# Design review: a minibinder against a bacterial YdeI/OmpD-associated family protein

Target sequence, possibly one domain of the full protein: MSSDESDRSRLTRDIHAMPDDIRQALSTRGVMEAYRRRPPYQQNDYVGWITRAKLPATRARRLAQMLDELERGGIYMHMTWHGER

Starting binder, 87 residues: SELNDDEEEAAGIAARRVLHRVADRLAATGDVEAVRRMIREEVGKATLAEAEVMERVFRNRARGNGELGETLLSVFREVFDAKKRSQ

In silico complex, binder last:
């Protein structure tokens, strides 16, 4: 319930909004820092996209794609991305 | 959404490509009318369900993208509202 590291009044931070399965996958795969370095729109898009999947198999595939793109770098949703914006 | 997962994903891929292109054009030229024509062309090809996916993509990009992102979203909504009225 209240396992806040610093304070419950800081629950507006993005980390607390991320689904637990996605957070754990990012950590387990070792790509959490890569995720955090992405522009906010990419972070939000990945999480929203995975969460909107209607089928469990689709959710798993989308999660795997995000992890793969973060590991490889330079890719966002199948598009080459150069890291500027 | 009326789209299944595969349809939603395909519409999203197309929408992101459009967004990338119009964002680059607006940033490079400032030509809002050219961007409006580009958006109108792409929205005209889309179904209403697909255009809803496009709006979500434009809305998401506007977060933290300043005046550029807000302008793109505003233009998109003008075009989408017109499409909804004509259907």

The site had a basic patch around target Arg52, Lys54, Arg61 and Arg62, which faced acidic residues early in the binder's first helix. Further along, that helix met target Asp45 and the loop carrying Met77, His78 and Met79. The binder's third helix lay against target Tyr41, Asn44 and Asp45.

All structures and outcomes here were computational predictions rather than measurements, with binding judged by scoring each modelled interface. Each design made swaps in the baseline, meaning the best binder up to that point.

## 1. Ile13His and Arg16His

With Ile13His and Arg16His in the first helix, the design scored far below the start. Binder Arg16 had formed a salt bridge with target Asp45, whereas His16 hydrogen-bonded to Asp45 and Tyr76. Position 13 only grazed the target either way. Losing the charge pair may have been costly, but neither swap was tested alone.

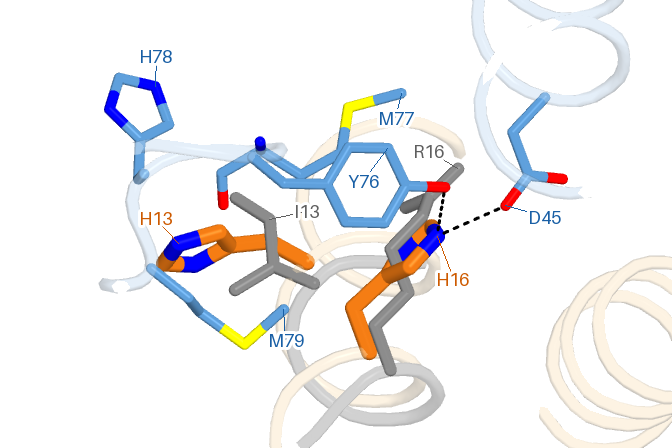
Arg16His and Ile13His near target Asp45 and Tyr76 to Met79, with old side chains gray, new ones orange and target residues blue. Here and below, any dashes link polar atoms that lie close in one sampled model; only those that persist from model to model count as bonds in the text.

## 2. Arg56Gln

Arg56Gln, in the third helix, was predicted to bind worse than the start. Binder Arg56 had rested against target Arg52 despite their like charges. Glutamine removed that repulsion but also most of the contact, and binder Asn60 lost its hydrogen bond to the backbone of target Tyr41.

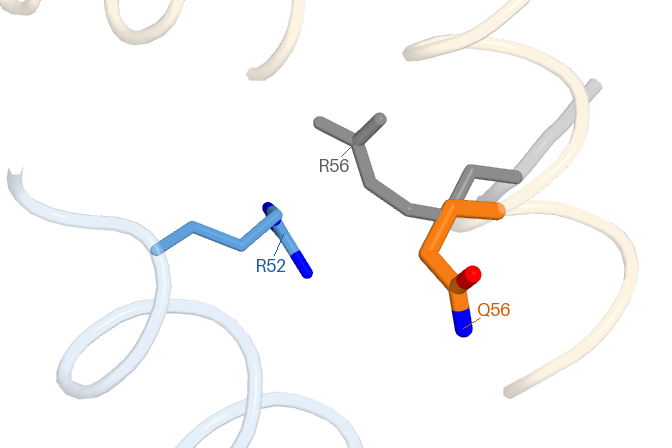
Arg56Gln beside target Arg52.

## 3. Gly64Tyr

Gly64Tyr came out ahead in the prediction and became the baseline. Glycine had offered no steady contact from this part of the third helix, while tyrosine lay against target Pro40, Tyr41 and Asn44. Binder Arg59 also gained a salt bridge to target Asp14, and binder Arg63 reached Asp14 and Ile15, although binder Asn60 lost some packing. The ring probably helped by covering surface that glycine left open.

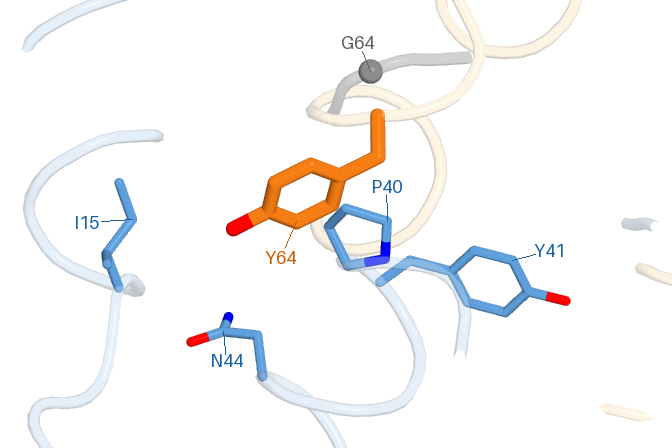
Gly64Tyr near target Ile15, Pro40, Tyr41 and Asn44, with the old binder laid onto the new pose.

## 4. Asn4Leu

Asn4Leu, in the binder's opening loop, was inferior by the score. Asparagine had brushed target Lys54, and leucine found no lasting partner. So small a contact change does little to explain the result.

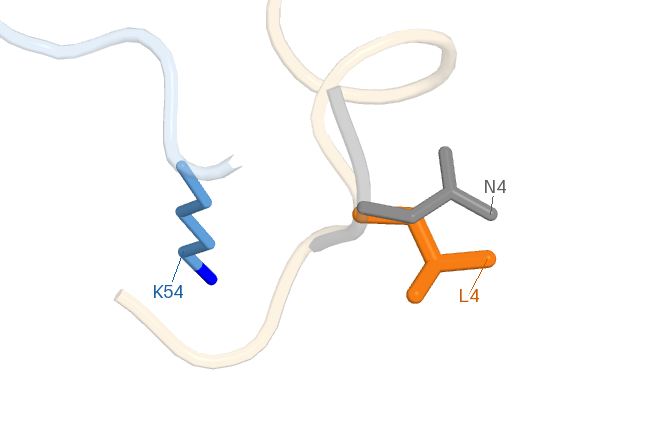
Asn4Leu near target Lys54.

## 5. Ile13Phe and Arg63Leu

Together, Ile13Phe and Arg63Leu scored above the baseline, and both were carried forward. Where binder Ile13 had touched only target His78, the larger phenylalanine also reached Trp49 and Met77. Binder Leu63 gave up arginine's hydrogen bond to the backbone of target Leu11 but stayed against Leu11, Asp14 and Ile15. Both swaps plausibly suited their partly nonpolar surroundings, and the gain cannot be assigned to either.

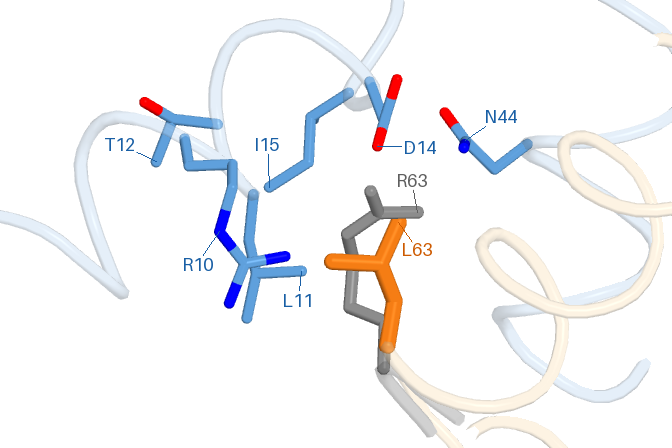
Arg63Leu among target Leu11, Asp14, Ile15 and their neighbours.

## 6. Leu63Ile

Leu63Ile scored about level with the baseline, so leucine stayed. Both isomers contacted target Leu11, Asp14 and Ile15, suggesting that this patch was indifferent to where the side chain branched.

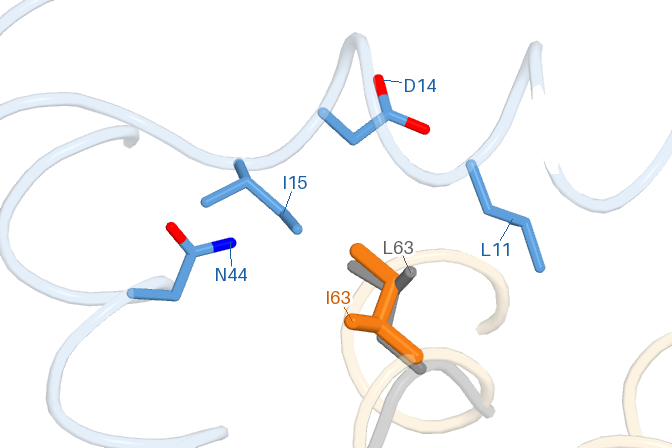
Leu63Ile near target Leu11, Asp14, Ile15 and Asn44.

## 7. Asp5Phe and Tyr64Gln

The design carrying Asp5Phe and Tyr64Gln was predicted to bind far worse. In the baseline, binder Asp5 had hydrogen-bonded to target Thr58 and the backbone of Lys54 and Leu55, which a phenylalanine side chain cannot do. The second swap removed the ring facing target Pro40 and Tyr41. The new complex could not be modelled reliably, so its contacts were unknown, and either swap or both could have been responsible.

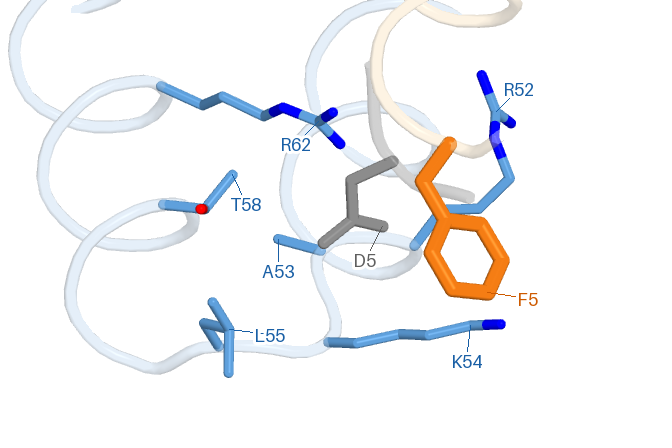
Asp5Phe with target Arg52 to Leu55, Thr58 and Arg62.

## 8. Arg56Leu and Arg77His

Arg56Leu with Arg77His left the score essentially unchanged, and neither was kept. Binder Leu56 preserved contact with target Arg52 without the like charge, while position 77, in the fourth helix, had no steady partner before or after. Relieving the repulsion brought no evident benefit.

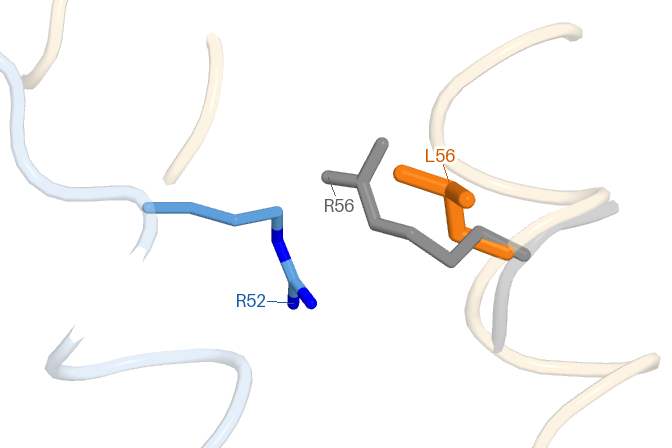
Arg56Leu beside target Arg52.

## 9. Asp6Glu and Ala27Gln

Asp6Glu and Ala27Gln came out about even with the baseline, which stood. These first-helix swaps removed, respectively, a salt bridge to target Arg61 and a contact with target Arg85. Binder Asp24 also lost its salt bridge to that terminal arginine, so these interactions seemed to contribute little.

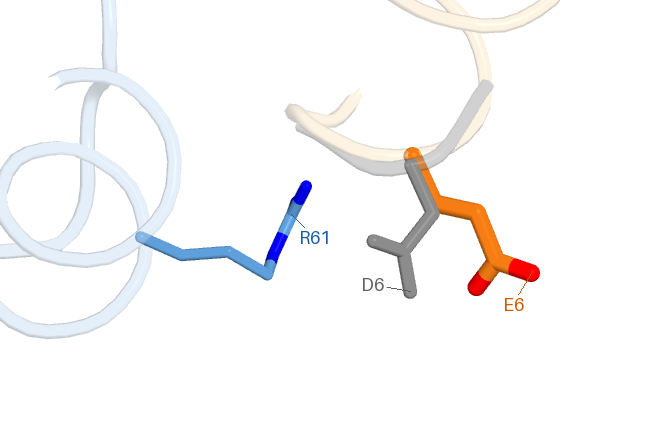
Asp6Glu near target Arg61.

## 10. Glu9Asp and Arg61Phe

The pairing of Glu9Asp and Arg61Phe was superior by the score and became the baseline. The shorter acid at binder position 9 kept its salt bridges to target Arg61 and Arg62 and added a hydrogen bond to Trp49. In the third helix, binder Phe61 lay against target Tyr41 as arginine had, now ring to ring. Binder His20 also gained a hydrogen bond to target Tyr41 and contact with Tyr76. A better-placed acid, aromatic packing or both may account for the gain.

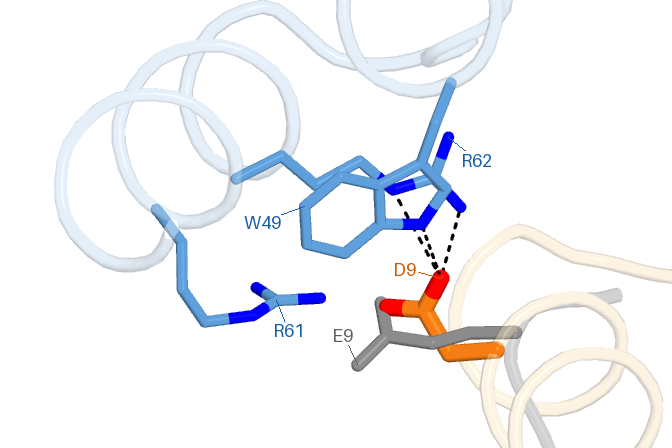
Glu9Asp with target Trp49, Arg61 and Arg62.

## 11. Asp5Ser

Asp5Ser was predicted to bind about as well as the baseline and was not adopted. Serine traded aspartate's hydrogen bonds around target Lys54, Leu55 and Thr58 for one to target Arg61, and the binder's opening loop lost its backbone bonds to Lys54. The aspartate network was apparently replaceable, although new packing at target Tyr41 and Tyr76 may have compensated.

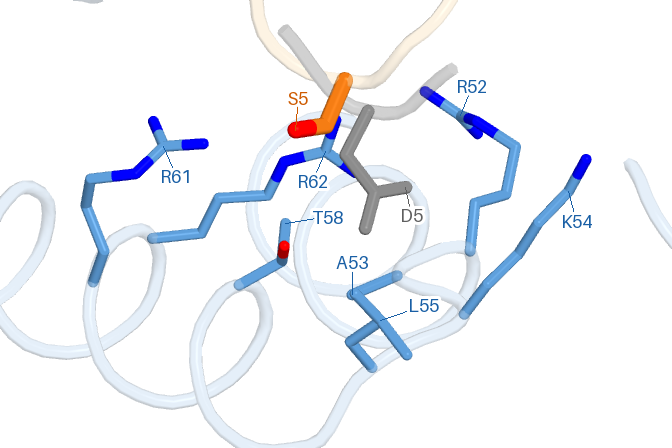
Asp5Ser among target Lys54, Leu55, Thr58, Arg61 and Arg62.

## 12. Ser1Gly and Arg56Gln

Combining Ser1Gly with Arg56Gln made no clear difference to the score, and the baseline held. Binder position 1 lost its backbone hydrogen bond to target Lys54. Unlike in design 2, binder Gln56 stayed against target Arg52 and hydrogen-bonded to it, which may be why the same swap was tolerated here.

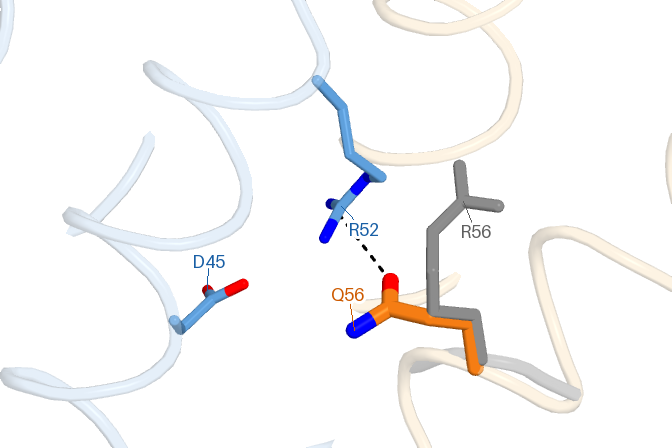
Arg56Gln near target Asp45 and Arg52.

## 13. Asp6Glu and Arg17Lys

Asp6Glu plus Arg17Lys scored on a par with the baseline and went no further. Binder Glu6 again lacked the salt bridge to target Arg61, while Lys17 took over arginine's contact with target Met79.

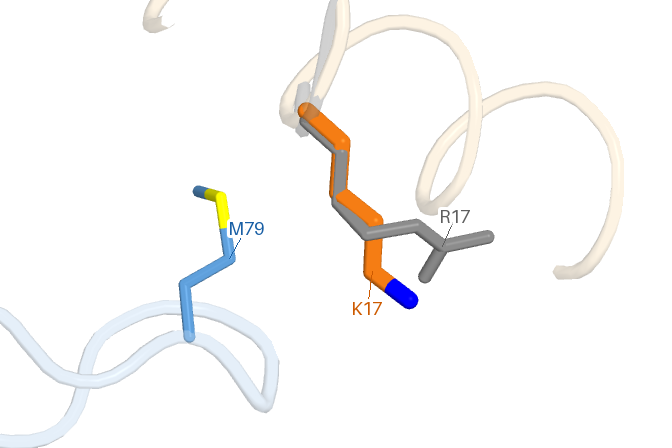
Arg17Lys beside target Met79.

## 14. Arg17Ala

Arg17Ala came out neither ahead nor behind in the prediction, and arginine remained. Alanine scarcely reached target Met79, suggesting that the long side chain's contact had added little.

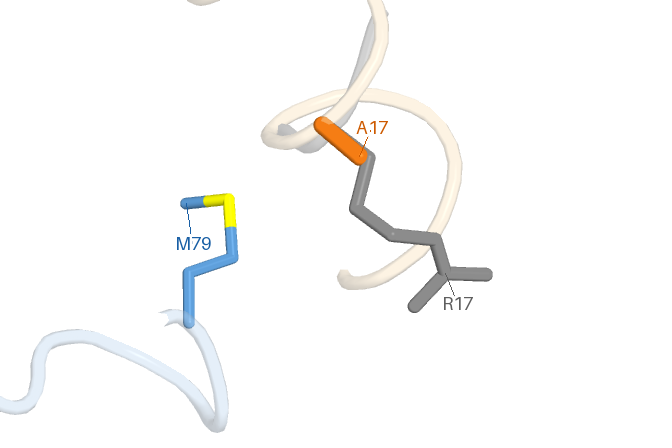
Arg17Ala near target Met79.

## 15. Asp5Glu

By the score, Asp5Glu was roughly equivalent to the baseline and did not replace it. Glutamate kept the hydrogen bonds to target Lys54, Leu55 and Thr58, but the backbone bond to Arg62 disappeared. The opening loop's bonds to target Lys54 and binder Glu8's salt bridge to target Arg52 also went, while packing grew at target Tyr41 and Tyr76.

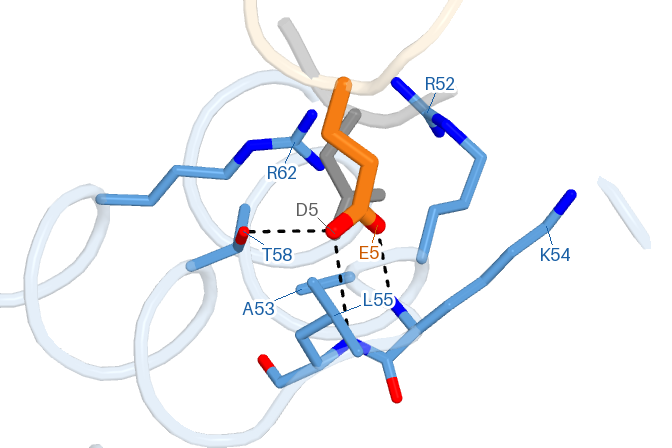
Asp5Glu with target Arg52 to Leu55, Thr58 and Arg62.

## 16. Phe61Tyr and Tyr64His

With Phe61Tyr and Tyr64His, predicted binding stayed about the same, and the baseline was retained. Binder Tyr61 still met target Tyr41, but the smaller His64 touched only target Pro40. New packing between binder His20 and target Tyr41 may have offset the reduced coverage.

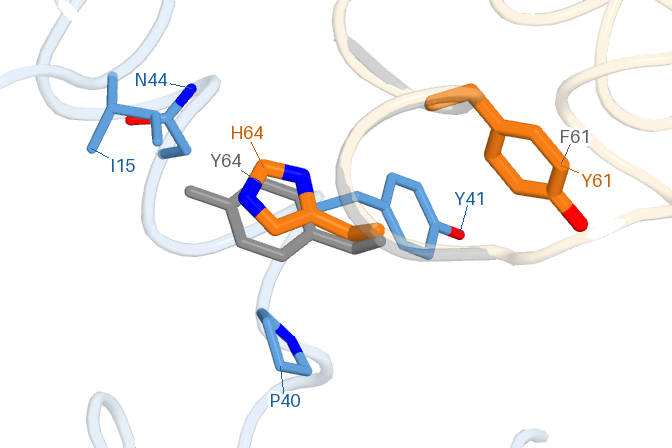
Tyr64His and Phe61Tyr near target Ile15, Pro40, Tyr41 and Asn44.

## 17. His20Gln and Tyr64Phe

His20Gln and Tyr64Phe roughly matched the baseline's score and were not kept. Binder Gln20 retained contact with target Met79 but lost Tyr41 and Tyr76. Binder Phe64 covered target Pro40, Tyr41 and Asn44 as tyrosine had, suggesting that the hydroxyl was dispensable.

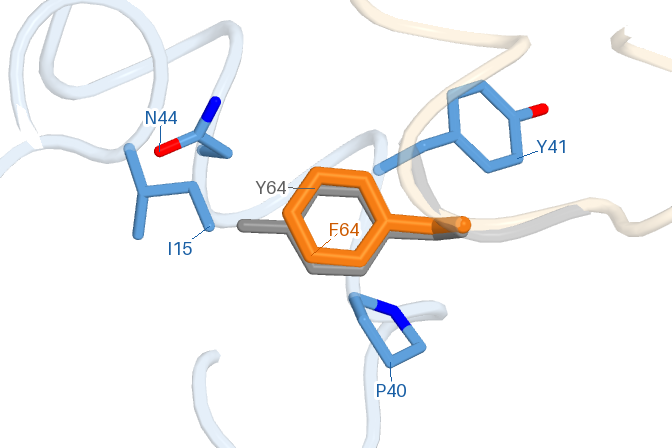
Tyr64Phe near target Ile15, Pro40, Tyr41 and Asn44.

## The best design and what the target wants

Design 10 was the best overall, carrying Glu9Asp, Ile13Phe, Arg61Phe, Arg63Leu and Gly64Tyr. It scored far above the start, and its interface was predicted with confidence.

Final binder: SELNDDEEDAAGFAARRVLHRVADRLAATGDVEAVRRMIREEVGKATLAEAEVMERVFRNFALYNGELGETLLSVFREVFDAKKRSQ

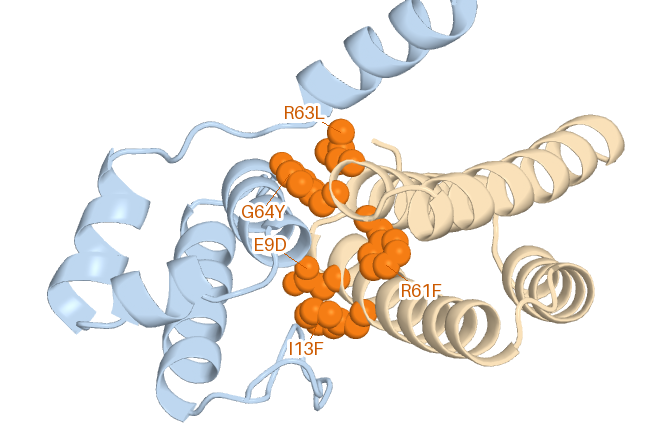
The whole final complex, with the target pale blue, the binder pale orange and side chains that differ from the start as orange spheres.

The predictions favored acids facing the basic patch, with aromatic and nonpolar packing further along the site. The clearest case was a ring at binder position 64 against target Pro40, Tyr41 and Asn44. Tyrosine helped on its own, and phenylalanine and histidine were tolerated in paired swaps. Gains made in pairs also supported binder Phe13 against target Trp49 and Met77, Asp9 by target Arg61 and Arg62, Phe61 on target Tyr41, and Leu63 by target Leu11, where isoleucine served equally well.

Binder positions 5, 6 and 17 were more forgiving than their contacts implied, with position 5 accepting aspartate, glutamate or serine. Position 56 appeared to need contact with target Arg52 more than any particular charge.

The predictions argued against leucine at binder position 4, and strongly against histidines at both 13 and 16 or Phe5 together with Gln64. Until those pairs are separated, the cautious choice is to keep binder Arg16 opposite target Asp45, a polar side chain at position 5 and a ring at position 64.